Student: The target is a minor tail protein, or possibly one domain of it: MFHPKREVYYTIDAFDLNELVEGEFGFAWDFVAAEECSNDSAHVIHPDSSGLSEDDEIQYVPARTIIGELVKREILPSGKYLVEVCW

The starting binder is a nanobody: QVQLQESGGGLVQAGGSLRLSCAASGRTFSLYDMGWFRQAPGKEREFVAAISHSGRRTNYADSVKGRFTISRDNAKNTVYLQMNSLKPEDTAVYYCAAESIVRDPDSADYWGQGTQVTVSS

With each chain numbered sequentially, how does it sit?

Tutor: All structures and binding effects here are model predictions, not experimental findings. CDR2 faces a helical, acidic patch. Its H53, S54, R56 and R57 together contact the target's F15, D16, E19, L20 and E22. In CDR1, L31 rests against target L20 and I75, and D33 lies near target D16. CDR3 runs along a target strand, with the backbone of its R103 hydrogen-bonded to that of target T11.

Student: For the first step, is S54D worse at binding than the starting design?

Tutor: Yes, it is predicted to be worse. The binder's S54 hydrogen-bonds to target E19, whereas the variant has no reliable placement. Repulsion between two carboxylates is a plausible cause.

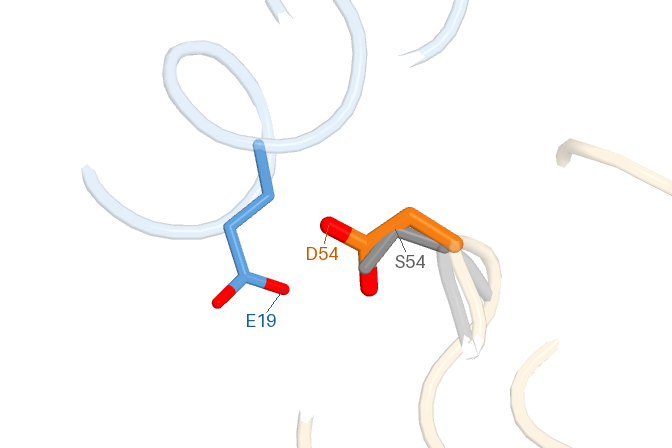
S54D beside target E19, with the variant laid onto the earlier pose, the old side chain gray, the new one orange and target residues blue. Each close-up shows one of several predicted models, with close polar atoms joined by dashes; only those that persist from model to model count as bonds in the text.

Student: Is I101W likely to hurt the interaction?

Tutor: Yes, the model suggests it does. I101 in CDR3 nestles against target I12 and D16. Tryptophan may be too bulky there, but the variant's position is too uncertain to tell.

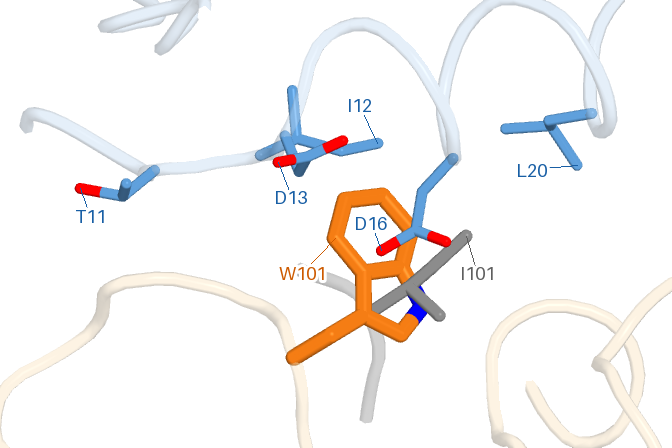
I101W, laid onto the earlier pose, with target T11, I12, D13, D16 and L20.

Student: What would you anticipate from R56K?

Tutor: A predicted improvement, making it the current lead. Lysine keeps the salt bridge to target E22 but leans against E19 instead, and the binder's S52 gains a hydrogen bond to E19. The slimmer side chain may let CDR2 settle around that glutamate.

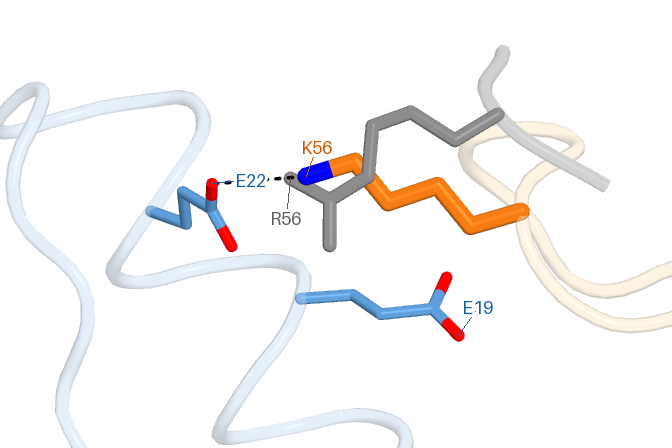
R56K with target E19 and E22.

Student: Does R57S strengthen binding?

Tutor: No, predicted binding weakens. Arginine lies against target F15 and E19 and forms salt bridges with D16 and E19. Serine, probably too short, makes no lasting contact. The binder's S52 and K56 also lose E19, although its S30 gains a hydrogen bond to target E24.

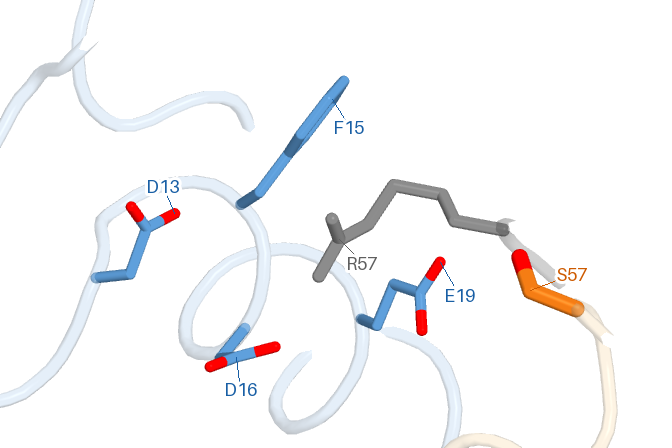
R57S with target D13, F15, D16 and E19.

Student: After R57K, how well does it bind?

Tutor: Far less well than the current lead, by prediction. Lysine still touches target F15 but forms neither salt bridge, and the binder's K56 slips off E19. Positive charge alone evidently cannot replace arginine's broad, flat tip.

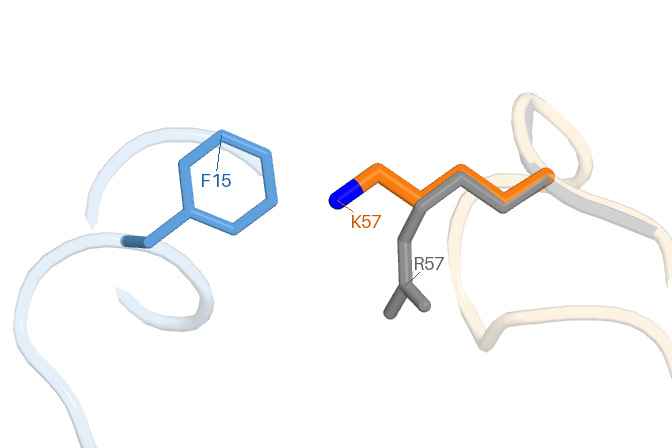
R57K with target F15, the old binder laid onto the new pose.

Student: Would H53V compromise the hold on the target?

Tutor: Yes, a large loss is predicted. Histidine covers target D16, E19 and L20 and hydrogen-bonds to the D16 backbone. Valine only grazes E19, so it seems too small to span this stretch of helix.

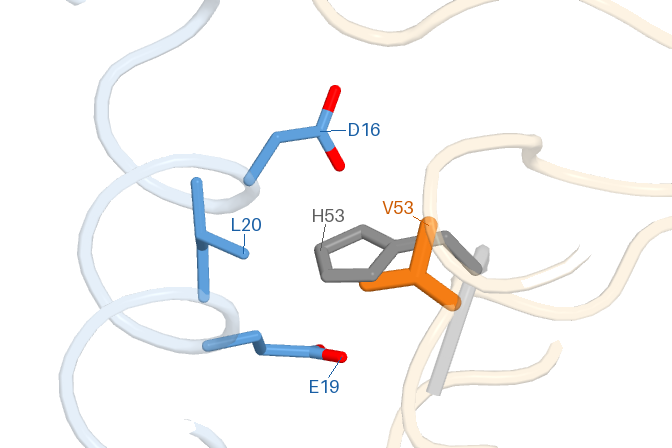
H53V with target D16, E19 and L20.

Student: Is S54I worse than the current lead?

Tutor: No, it is predicted to be about equivalent, and serine stays. Isoleucine gives up the hydrogen bond to target E19 but still rests against it. That bond appears dispensable, which suggests the trouble with aspartate is its charge.

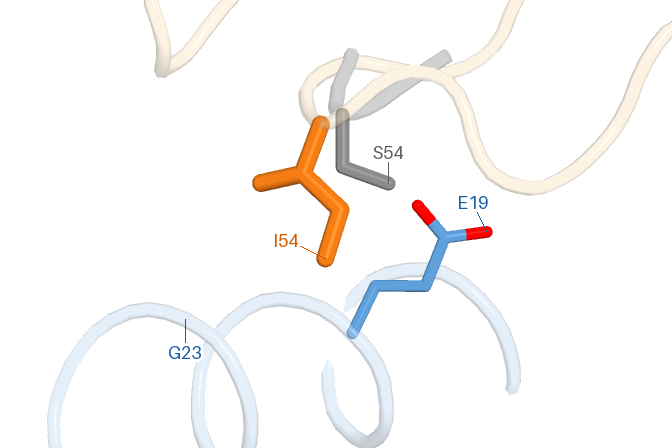
S54I with target E19 and G23.

Student: Is R57M likely to hurt?

Tutor: Yes, it is expected to. Methionine keeps the contact with target F15 but cannot form salt bridges. The binder's S52 and S54 each lose a contact with E19. New links from its K56 to E19 and its S30 to E24 apparently do not compensate.

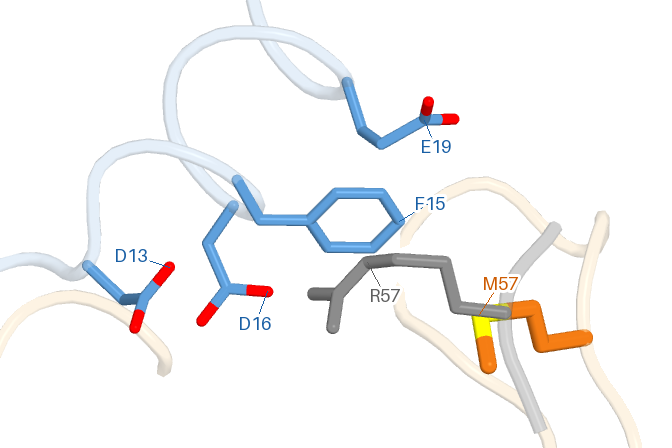
R57M with target D13, F15, D16 and E19.

Student: What do you anticipate from R57F?

Tutor: Essentially no predicted change, so arginine stays. Phenylalanine loses target F15 and both salt bridges but lies against E19. The binder's S54 gains a backbone hydrogen bond to E19, while K56 loses touch with it. Arginine and phenylalanine both have flat groups, so shape may matter here, though the contacts do not fully explain the tie.

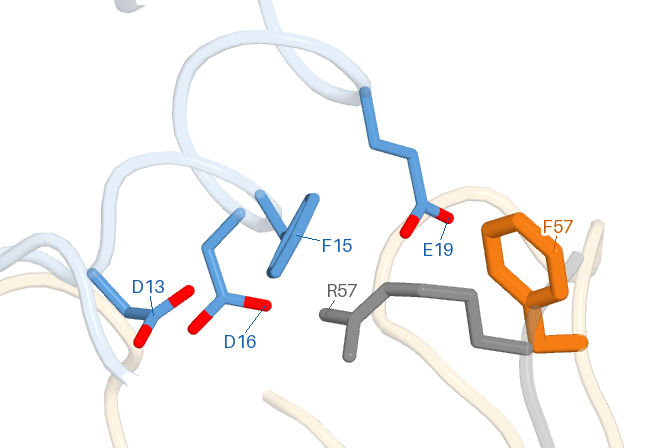
R57F with target D13, F15, D16 and E19.

Student: Does H53F strengthen binding?

Tutor: Yes, in the prediction, and it joins R56K in the current lead. Phenylalanine covers target D16, E19 and L20 without histidine's hydrogen bond. A larger, more hydrophobic ring probably suits the leucine and the carbon stems of the two acids.

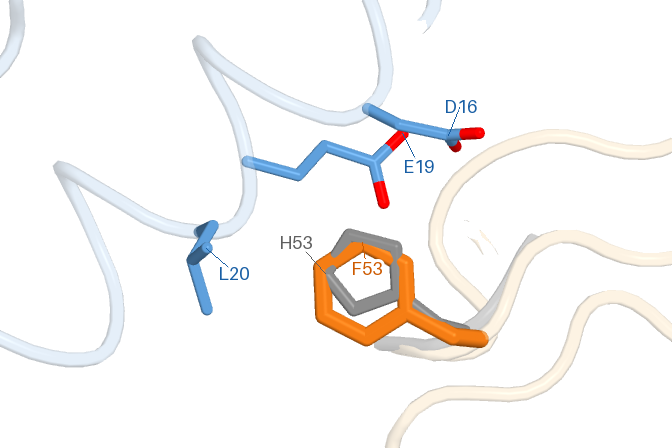
H53F with target D16, E19 and L20.

Student: How well does it bind after K56S?

Tutor: Less well, the model suggests. Serine hydrogen-bonds to target E19, but lysine's packing there and its salt bridge to E22 disappear. A long, positive side chain seems better suited to these two glutamates.

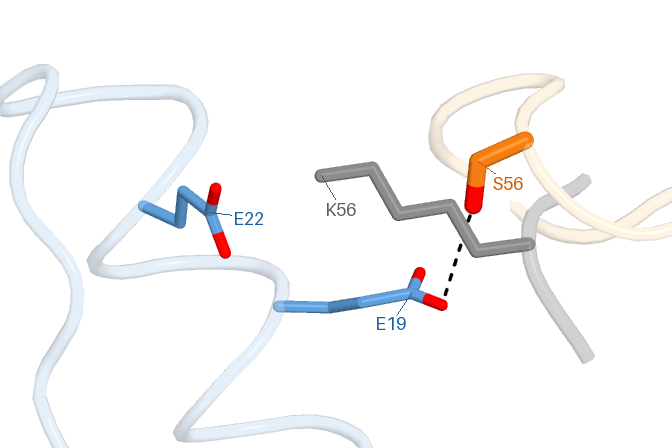
K56S with target E19 and E22.

Student: Would S52W compromise the hold?

Tutor: Yes, the predicted hold is far weaker. Serine's hydrogen bond to target E19 goes, and tryptophan merely brushes D16 and E19. The binder's R57 also loses its salt bridge to E19, suggesting that the bulky ring disrupts its neighbours.

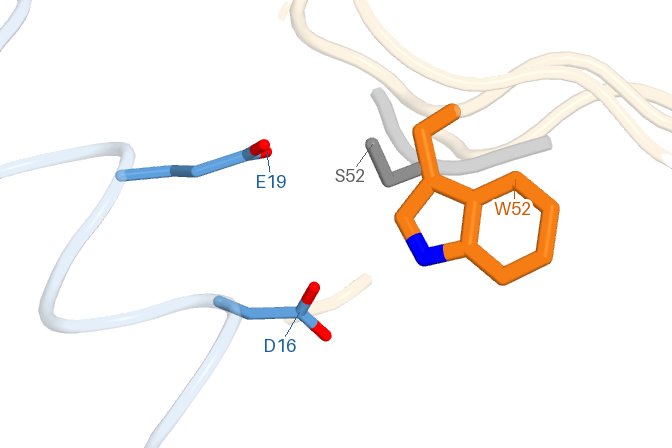
S52W with target D16 and E19.

Student: Is D33N worse than the current lead?

Tutor: No, it is predicted to be better, and it is carried forward with R56K+H53F. The binder's aspartate puts a negative charge close to target D16. Asparagine is similar in size, but neutral, and hydrogen-bonds to D16, probably turning repulsion into attraction.

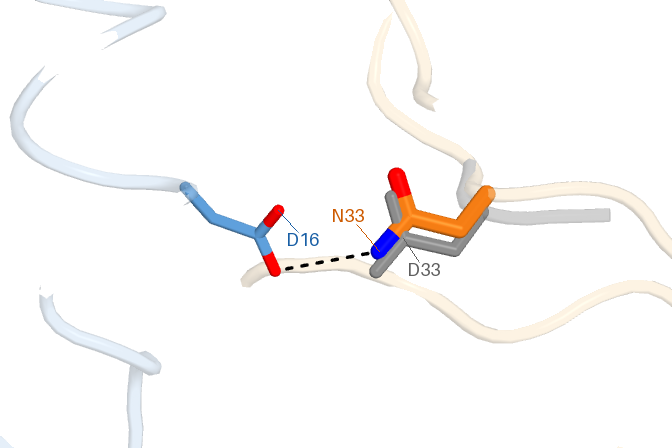
D33N with target D16.

Student: Is F53R likely to hurt?

Tutor: Yes, it is expected to hurt badly. The ring's coverage of target D16, E19 and L20 shrinks to glancing contact with the last two. The binder's S54 loses its backbone hydrogen bond to E19, and K56 its packing there. Despite the nearby acids, this spot seems to favor a ring over a charge.

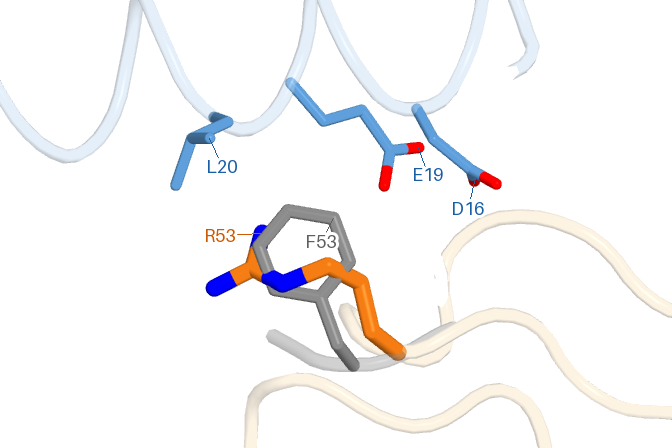
F53R with target D16, E19 and L20.

Student: What would you anticipate from D104S?

Tutor: Essentially no change in predicted binding, so aspartate stays. Either residue at this CDR3 position rests against target Y10, suggesting that the charge matters little.

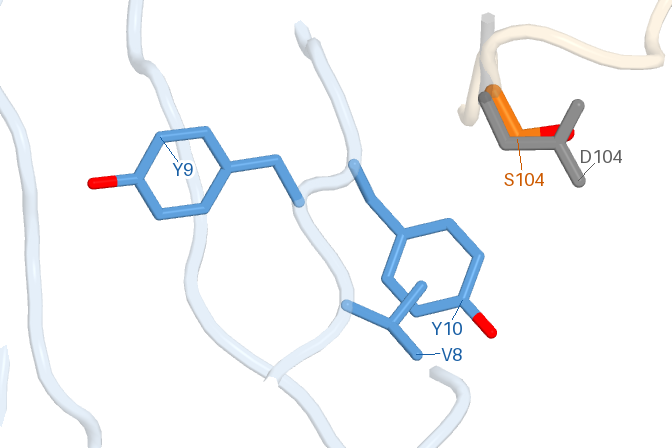
D104S with target V8, Y9 and Y10.

Student: Does N33S strengthen binding?

Tutor: No, the modelled binding weakens. Asparagine's hydrogen bond to target D16 is lost, as serine hardly reaches it. The binder's S54 also loses its backbone hydrogen bond and packing with E19. Being neutral seems insufficient here without the length to reach D16.

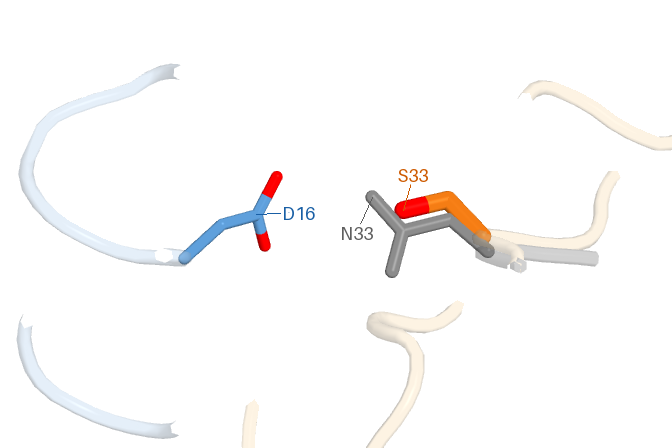
N33S with target D16.

Student: Which design is best overall?

Tutor: The one carrying D33N+H53F+R56K. It is predicted to bind far better than the start, with moderate confidence in its interface. Its sequence is: QVQLQESGGGLVQAGGSLRLSCAASGRTFSLYNMGWFRQAPGKEREFVAAISFSGKRTNYADSVKGRFTISRDNAKNTVYLQMNSLKPEDTAVYYCAAESIVRDPDSADYWGQGTQVTVSS

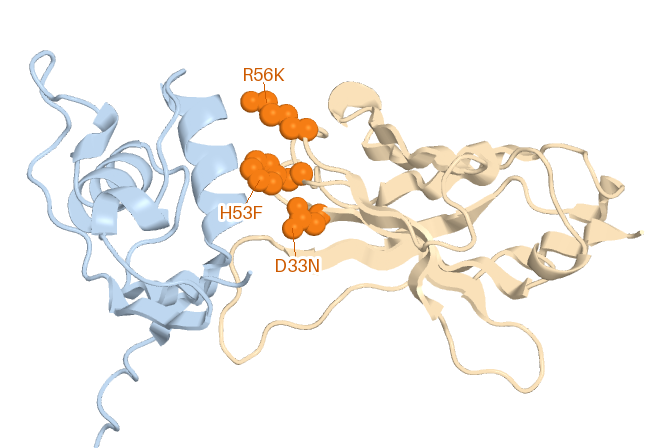
The whole final complex, with the target pale blue, the binder pale orange and side chains that differ from the start as orange spheres.

Student: So what does this target want from a binder?

Tutor: The predictions favor a close fit around the target's D16, E19 and L20. On the binder, that means a hydrophobic ring at 53, asparagine at 33 to hydrogen-bond with D16, and a small serine at 52 to do the same with E19. Position 57 does best with arginine bridging both acids, or with phenylalanine. Lysine is preferred at 56, though in the final model it rests on E19 without the E22 salt bridge. Position 54 accepts serine or isoleucine, and 104 aspartate or serine. CDR3 also supplies I101 against target D16, V102 against Y10 and P77, and the R103 backbone bond to T11, although 102 and 103 are untested.

The predictions argue against negative charge at 33 or 54, tryptophan at 52 or 101, valine or arginine at 53, serine at 33 or 56, and serine, methionine or lysine at 57. Acidic as this surface is, a positive charge seems to help only where the side chain also fits.